The starting design was a 69-residue minibinder against heat shock protein HslJ from Flavobacterium croceum, or possibly one domain of that protein.

Target sequence: MKYSVILTIAIVQITLLSCTKKITENNNTKNSTLTEMPKTIEDVSLLNGRKFMIVEINDTPISFDSENKKDKYIVHFYEKGRFSAMAGCNTLGGSYEQGEGNTISFSKILSTMMVCEDMKAERSFSTALAKVDNFTINNNVLVLRATTKILVKLQEIK

Starting design: MPKPIVEILYIKDEDGKEHPVPSRGEADDLEDVLNFLRIVAEYRPGRMFVRLNGIRALFEDDKIIPLPQ

A model of the two together, with the target as the first chain:
């Protein structure tokens, strides 16, 4: 028996194995779970340390050519919840916070203010980041969404 | 208490040429300033000259070093 409490139930199980009641255990450190939703898995495998090229913003593919090169459309996730991005000629830096269930939000964004010939993608990207609340990632494709609306599609790069 | 205001003035490359990088922003605290400057430095190598709360400084070696005014 074990648990008895709260938190969400499962932990609190009353199965009884001899006296241990509580369990809790040690969960230690990394407890079982709840508070850290498979944090151990998501923190290690999903975004930290990875770089992505932006390929689509608001259902509009980015057209890459000699004037609009791929290295100007990059998002990089760092440890400690930091990120950087370009979606044109300006560099953005800020924070991201990933929570349970692939939820994510971006905040504390600072940016350079260079003036370039076409600023549409960059403005759309910045507006999209403010709305993002979750993501999906399969293999090397990251999709940033607001609820079920896809706002940005990205492809992992090295 | 007041939020720091950071401005990047220019980055000087190893040939001594100055490249303006317009940027001015209010951050939540000094750590956010440092994180932003690190990110810009990653994309634009060189010696970065900034103004923090109105004071000219150099960002180098992960530090903001005040300069003579």
């Amino acid at each position: 028996m074990k648990y008895s409490v709260i938190l969400t139930i499962a932990i609190v199980q009353i199965t009884l194995l001899s006296c241990t009641k509580k369990i809790t255990e040690n969960n230690n450190t990394k407890n079982s779970t709840l508070t850290e939703m498979p944090k151990t898995i998501e923190d290690v495998s999903l975004l930290n340390g990875r770089k992505f090229m932006i390929v689509e913003i608001n259902d509009t593919p980015i057209s890459f050519d000699s004037e609009n090169k791929k290295d100007k459309y990059i998002v990089h996730f760092y440890e400690k919840g930091r990120f950087s991005a370009m979606a044109g000629c300006n560099t953005l830096g800020g924070s991201y916070e990933q929570g349970e269930g692939n939820t994510i939000s971006f905040s504390k964004i600072l940016s350079t203010m260079m003036v370039c010939e076409d600023m549409k993608a960059e403005r759309s990207f910045s507006t999209a980041l403010a709305k993002v609340d979750n993501f999906t990632i399969n293999n090397n494709v990251l999709v940033l969404r607001a609820t079920t609306k896809i706002l940005v599609k990205l492809q992992e790069i090295k | 208490m007041p939020k720091p205001i950071v401005e990047i003035l220019y980055i000087k490359d190893e040939d001594g040429k100055e490249h303006p990088v317009p940027s001015r922003g209010e951050a939540d605290d000094l750590e956010d300033v440092l994180n932003f400057l690190r990110i810009v430095a990653e994309y634009r190598p060189g010696r970065m000259f900034v103004r923090l709360n109105g004071i000219r400084a150099l960002f180098e070696d992960d530090k903001i070093i005040p300069l003579p005014q």

The binder laid its first helix across the target's strands and neighbouring loops. Along that helix, Asp32 formed a salt bridge with target Arg82, and Asn35 leaned on the same arginine. Phe36 rested on target Leu110 and Ser111, Ile39 covered target Ser84 and Gly93, and Glu42 hydrogen-bonded to target Tyr78. Tyr43 hydrogen-bonded to target Ser84 and lay against target Met86 and Thr91. A binder loop, Val21 to Ser23, ran beside target Ser111 to Met113, making hydrogen bonds to their backbone.

All structures here were computed, and each effect on binding came from a calculated assessment of the interface, not from an experiment.

## Step 1

With p.Pro22Ser + p.Arg24Leu + p.Glu42Val, predicted affinity decreased, and the start remained the running best. Ser22 kept the backbone hydrogen bond to target Met113, while position 24 only grazed that residue in either form. Valine could not continue Glu42's hydrogen bond to target Tyr78, a plausible cost that new contact between binder Arg44 and target Met114 apparently did not offset.

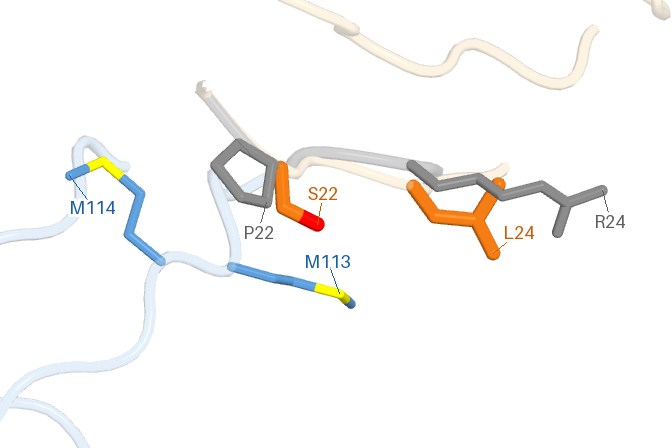
The site of p.Pro22Ser + p.Arg24Leu near target Met113 and Met114, with old side chains gray, new ones orange and target residues blue. In every panel, a dashed line is a polar contact in that particular model; the text counts only contacts that most of the models share.

## Step 2

Predicted affinity decreased sharply with p.Asp28Leu + p.Ile39Val + p.Tyr43Leu. The variant could not be placed reliably, leaving only the old contacts to reason from. Valine might have covered target Ser84 and Gly93 less fully, and leucine lacked Tyr43's reach and hydrogen-bonding ability. Asp28 had only brushed target Lys108.

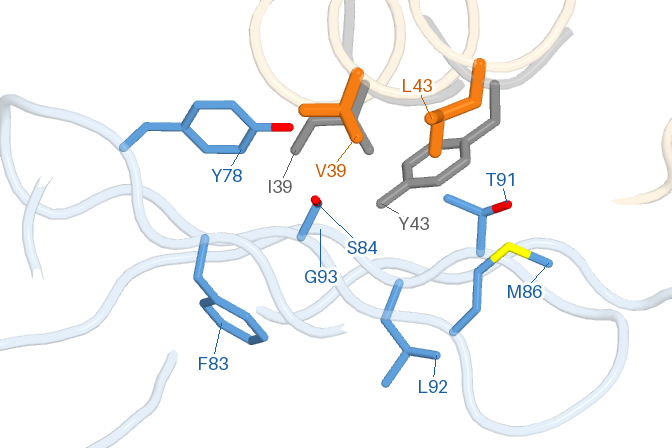
The variant with p.Ile39Val + p.Tyr43Leu, overlaid on the earlier pose by target Ser84, Met86, Thr91 and Gly93.

## Step 3

The pair p.Ala27Phe + p.Asn35Asp brought a large decrease in predicted affinity. No dependable binding geometry emerged. A bulky ring may have been hard to fit where Ala27 had skimmed target Leu110. Aspartate beside target Arg82 would ordinarily be attractive, so the old contacts offered no clear explanation at position 35.

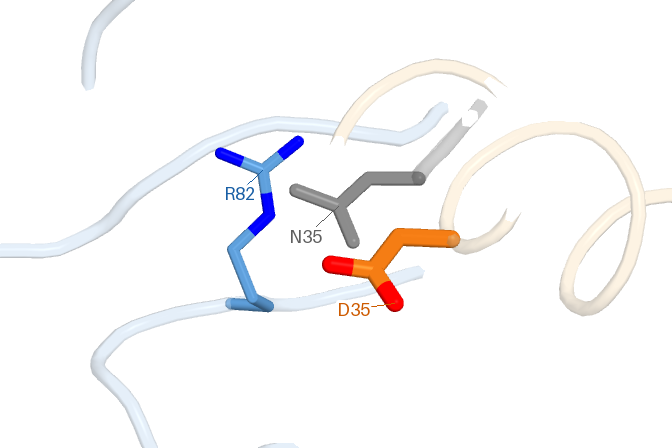
Replacement p.Asn35Asp beside target Arg82.

## Step 4

After p.Asp32Glu + p.Phe36Asn, predicted affinity decreased steeply, and the binder's placement became uncertain. Glutamate preserved the charge that had paired with target Arg82. Asparagine was the more drastic change, putting a small polar group where Phe36's ring had covered target Leu110 and Ser111.

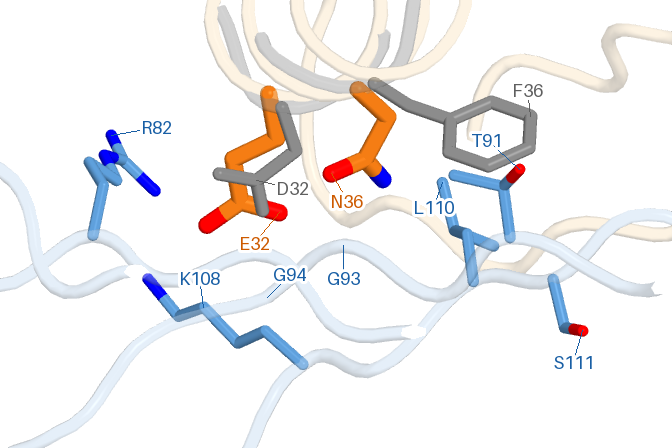
The variant with p.Phe36Asn + p.Asp32Glu, superposed on the earlier pose near target Arg82, Leu110 and Ser111.

## Step 5

Combining p.Arg24Leu + p.Phe36Gln greatly decreased predicted affinity, and the complex could not be modelled with confidence. Arg24 had scarcely reached target Met113, so the likelier cause was losing the flat, nonpolar ring against target Leu110.

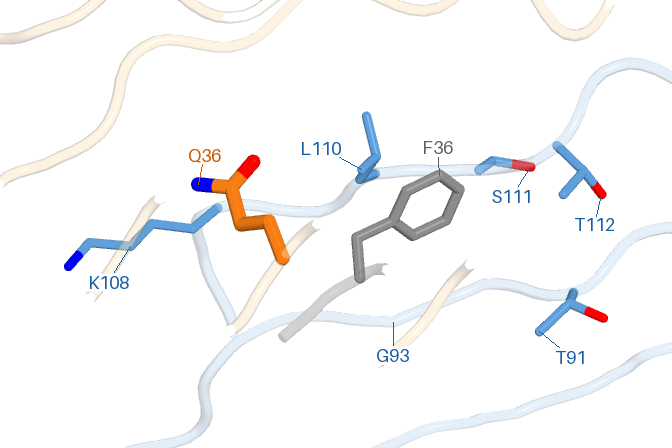
Replacement p.Phe36Gln near target Leu110, Ser111 and Thr112.

## Step 6

With p.Gly25Ile + p.Pro66Val, predicted affinity increased, and this variant became the running best. Gly25, in a binder strand, had no side chain to offer target Leu110, whereas isoleucine nestled against it. That probably mattered more than position 66, which stayed off the interface. Binder Phe36 also reached target Thr112, Val40 met target Thr91, and Glu42 gained a hydrogen bond to target His76.

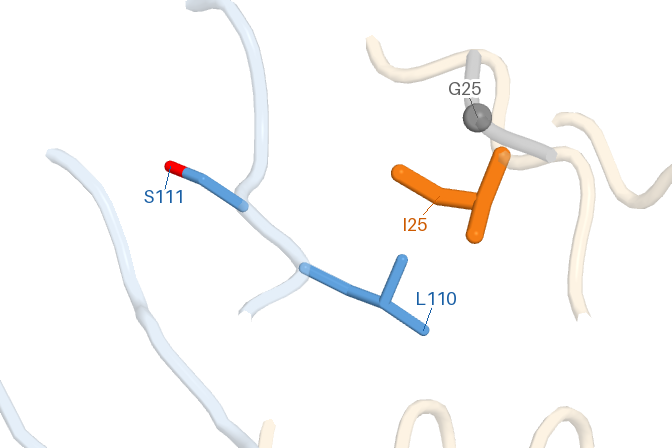
Replacement p.Gly25Ile beside target Leu110 and Ser111.

## Step 7

Predicted affinity decreased with p.Ile25Leu + p.Asp32Glu, and neither replacement was kept. Leu25 still lay against target Leu110, and Glu32 now did too, where aspartate had only grazed target Lys108 and Leu110. Binder Asp28, however, lost its salt bridge to target Lys108, suggesting that even conservative changes could disturb a nearby charge pair.

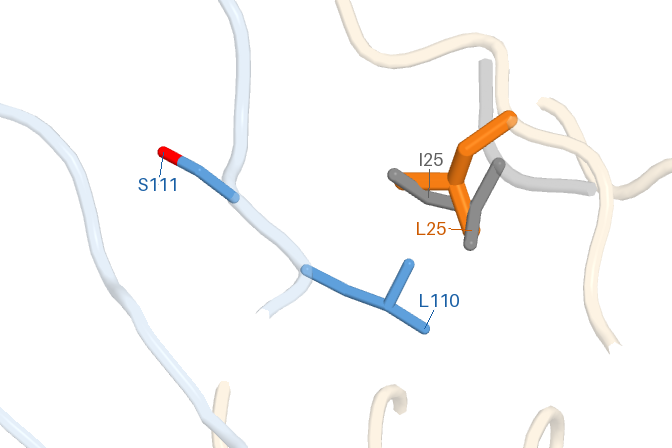
Replacement p.Ile25Leu next to target Leu110 and Ser111.

## Step 8

The replacements p.Met1Pro + p.Ile25Gln produced a large increase in predicted affinity and a new running best. Gln25 kept the contact with target Leu110, extended to target Met113 and hydrogen-bonded to the backbone of target Ser111. Glutamine seemed suited here because its aliphatic stem could pack while its amide bonded. Position 1 made no lasting contact, though its contribution was not tested separately.

The binder also resettled, bringing Ala27 against target Leu110 and Val40 against target Thr112. Some contacts were given up, including Glu42's bond to target His76.

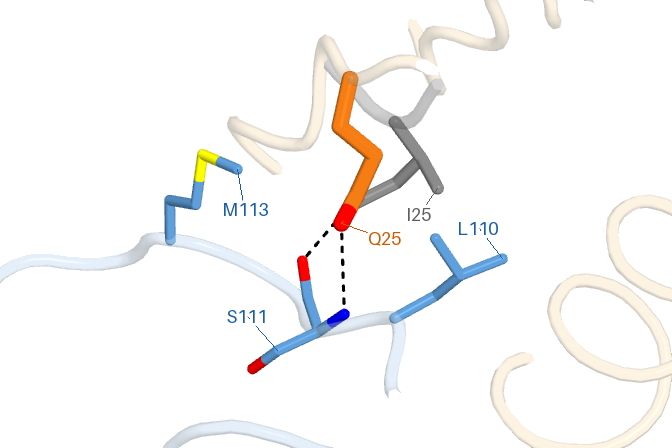
Replacement p.Ile25Gln by target Leu110, Ser111 and Met113, with the old binder overlaid on the new pose.

## Step 9

Predicted affinity was essentially unchanged by p.Tyr43Arg + p.Phe49Tyr + p.Lys63Glu, so the running best stood. Arg43 retained contact with target Met86 but not with target Ser84 or Thr91, and positions 49 and 63 lay off the interface. The binder moved, and its Ser23 gained a hydrogen bond to the backbone of target Ser111 while its Arg44 lost one to that of target Cys89. Gains and losses may have balanced.

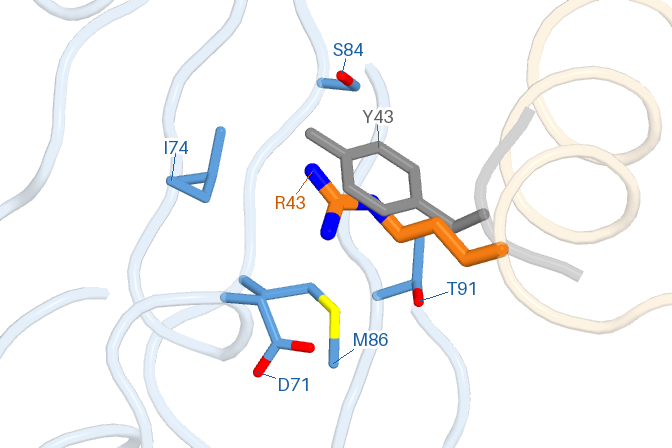
Replacement p.Tyr43Arg among target Ser84, Met86 and Thr91.

## Step 10

A steep decrease in predicted affinity followed p.Leu34Phe + p.Phe36Gln. No trustworthy pose was found. Leu34 had made no regular target contact, whereas Phe36 had spanned target Leu110, Ser111 and Thr112. As in step 5, glutamine was probably a poor stand-in for the ring.

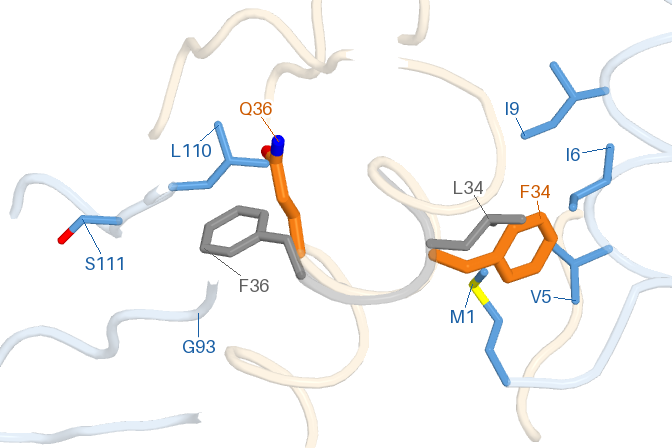
The variant with p.Phe36Gln + p.Leu34Phe, placed on the earlier pose near target Gly93, Leu110 and Ser111.

## Step 11

For p.Leu34Lys + p.Phe36Tyr, predicted affinity decreased greatly. Tyr36 stayed against target Leu110 and Ser111 and hydrogen-bonded to the backbone of target Ser111 and Thr112. Yet the binder shifted, parting Gln25 from target Met113 and Ala27 from target Leu110. Accommodating the hydroxyl may have cost more than its bonds returned, although Lys34, away from the target, could also have unsettled the binder's fold.

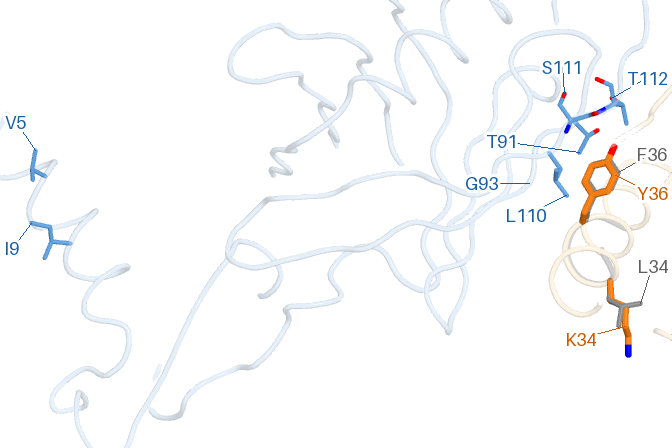
The site of p.Phe36Tyr + p.Leu34Lys, with target Leu110, Ser111 and Thr112.

## Step 12

The set p.Glu31Ser + p.Ala41Leu + p.Lys63Glu increased predicted affinity, and all three replacements entered the running best. Position 31 exchanged a salt bridge with target Arg82 for hydrogen bonding to it, partly through backbone, while binder Asp32 supplied a charge partner. The shorter serine may have let the helix settle more comfortably: in the adjusted pose, Ile39 reached target Tyr78 and Ser23 bonded to the backbone of target Ser111. Positions 41 and 63 stayed off the interface, but indirect effects could not be excluded.

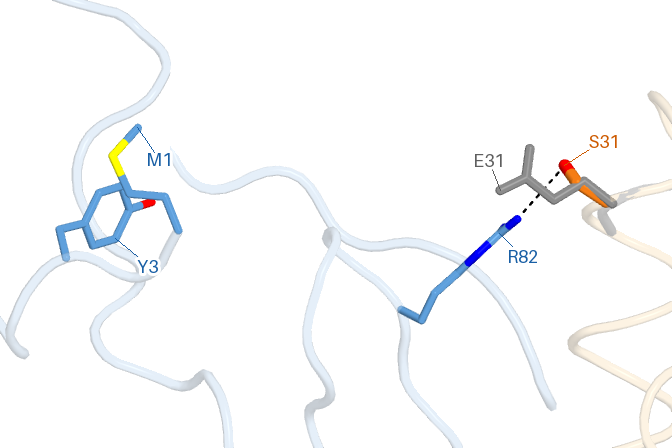
Replacement p.Glu31Ser beside target Arg82.

## Step 13

Predicted affinity decreased markedly with p.Asp32Phe + p.Phe36Met + p.Tyr43Phe, and no reliable complex emerged. These replacements removed the charge paired with target Arg82, the ring over target Leu110 and the hydroxyl available to target Ser84. Any of those losses could have contributed.

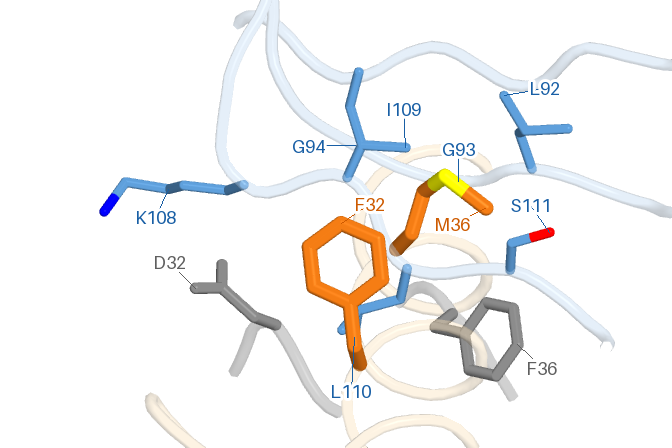
The variant with p.Phe36Met + p.Asp32Phe, overlaid on the earlier pose near target Lys108, Leu110 and Ser111.

## Step 14

Introducing p.Val40Leu + p.Tyr43Trp + p.Arg44Phe led to a large decrease in predicted affinity. Leu40 kept valine's contacts with target Thr91 and Thr112, and Trp43 preserved tyrosine's while spreading to target Ile74 and Ala85. Phe44, however, could not make arginine's hydrogen bonds to target Thr91 and the backbone of target Cys89. Binder Ser31 also lost a hydrogen bond, and Asp32 its salt bridge, to target Arg82. The broader packing apparently did not repay these polar losses.

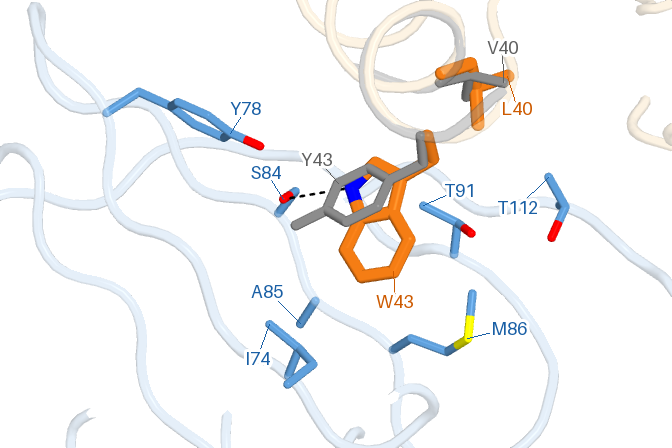
The site of p.Tyr43Trp + p.Val40Leu by target Ile74, Ser84, Met86, Thr91 and Thr112, with the old binder superposed on the new pose.

## Step 15

With p.Gln25Arg + p.Arg44Leu, predicted affinity decreased sharply. Arg25 still lay against target Leu110 and Met113, but neither it nor binder Ser23 bonded to the backbone of target Ser111. Leu44 merely brushed target Met114, abandoning the bonds to target Cys89 and Thr91. Losing hydrogen bonds on both target loops was the likely cause.

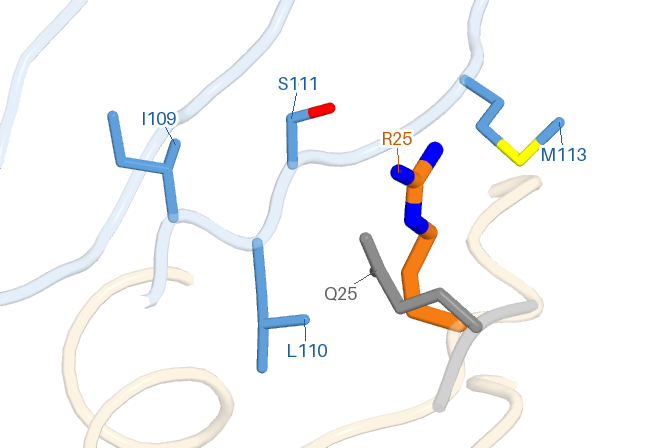
Replacement p.Gln25Arg near target Leu110, Ser111 and Met113.

## Step 16

Predicted affinity decreased after p.Gln25Leu + p.Val33Leu + p.Glu42Gln. Gln42 preserved the hydrogen bond to target Tyr78, and position 33 remained marginal. Leu25 only skimmed target Leu110 and Ser111, with no amide to bond to the backbone, which probably explained much of the decrease. Binder Asp28 also lost its salt bridge to target Lys108, although Phe36 gained contact with target Thr91 and Leu92.

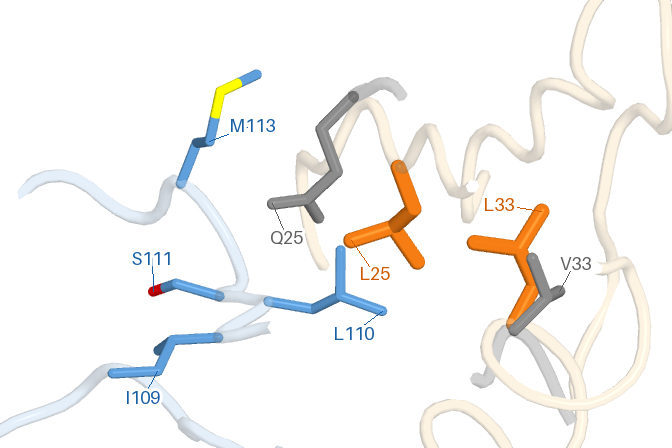
The site of p.Gln25Leu + p.Val33Leu, with target Leu110, Ser111 and Met113.

## Step 17

The pair p.Phe36Glu + p.Tyr43Met decreased predicted affinity greatly and left the binder without a credible placement. Glutamate put a charge where the ring had covered target Leu110, probably an expensive exchange. Methionine also could not reproduce Tyr43's hydrogen bond to target Ser84.

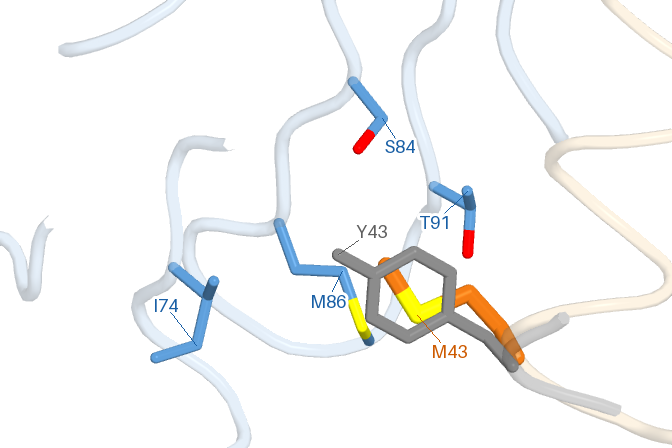
The variant with p.Tyr43Met, set on the earlier pose by target Ile74, Ser84, Met86 and Thr91.

## Step 18

A large decrease in predicted affinity came with p.Arg24Tyr + p.Asp28Tyr + p.Arg44Phe. Position 24 stayed peripheral. Tyr28 replaced the salt bridge to target Lys108 with simple packing, and Phe44 lay against target Met114 instead of bonding to target Cys89 and Thr91. Binder Tyr43 lost its bond to target Ser84 too. Aromatic contact seemed a poor trade for these polar links.

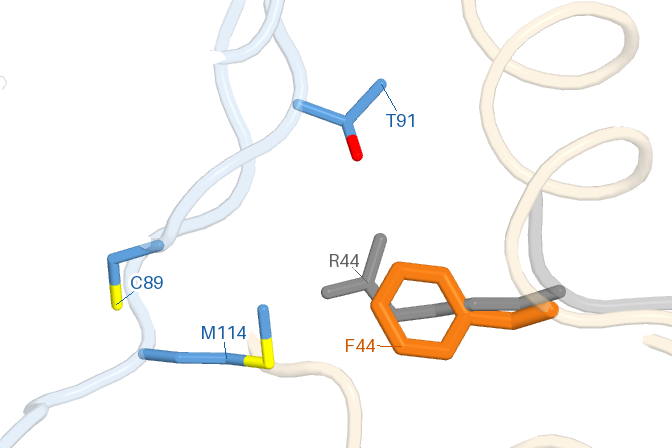
Replacement p.Arg44Phe near target Cys89, Thr91 and Met114.

## Step 19

Under p.Ser31Gln + p.Tyr43Leu, predicted affinity decreased steeply, and the binding geometry was unresolved. Glutamine may have disrupted serine's hydrogen bonding to target Arg82, while leucine offered no polar group to target Ser84. Their separate effects were unknown.

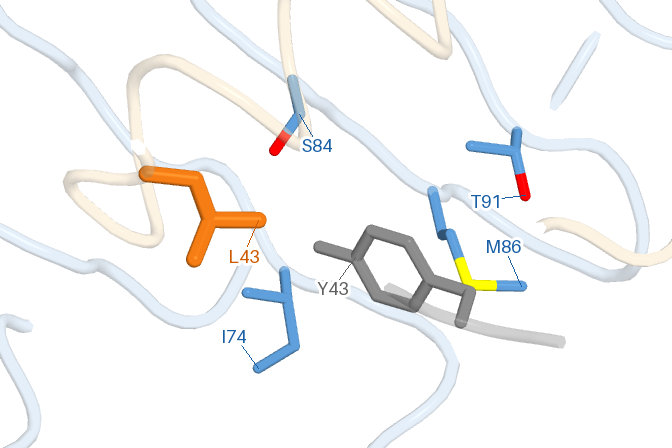
The variant with p.Tyr43Leu, superposed on the earlier pose near target Ile74, Ser84, Met86 and Thr91.

## The resulting design

The overall best was the design from step 12, carrying p.Met1Pro + p.Gly25Gln + p.Glu31Ser + p.Ala41Leu + p.Lys63Glu + p.Pro66Val. Its predicted affinity had increased greatly over the start, and its interface was modelled with confidence.

Final design: PPKPIVEILYIKDEDGKEHPVPSRQEADDLSDVLNFLRIVLEYRPGRMFVRLNGIRALFEDDEIIVLPQ

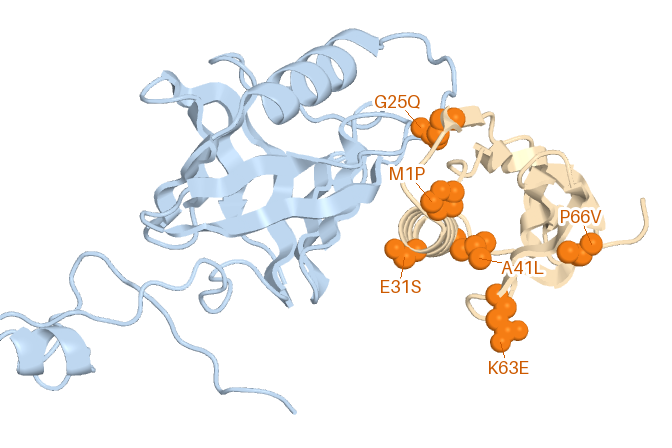
The whole final complex, with the target pale blue, the binder pale orange and side chains differing from the start as orange spheres.

## What the predictions favored

Because replacements always came in groups, each preference was an inference. At the target's Leu110 to Met113 loop, the predictions favored close packing combined with backbone hydrogen bonds. Phenylalanine suited binder position 36: every variant without it fared far worse, even with tyrosine. Glutamine suited position 25, where it both packed and bonded to target Ser111, supported by binder Pro22, Ser23 and Ala27.

Along the helix, the favored design offered Ser31, Asp32 and Asn35 to target Arg82, with nearby Asp28 pairing with target Lys108. Nonpolar Ile39 and Val40 covered the adjoining surface, and position 42 used a polar group to bond to target Tyr78. Position 43 appeared to suit a long side chain that could reach target Met86 and carried a hydrogen-bonding group. Tyrosine was retained, and arginine was tolerated in one combination. Arg44 secured the target loop at Cys89 and Thr91.

The predictions argued against replacing Phe36, against putting nonpolar residues in place of Asp28, Asp32, Tyr43 or Arg44, and against adding bulk at the expense of established hydrogen bonds and salt bridges.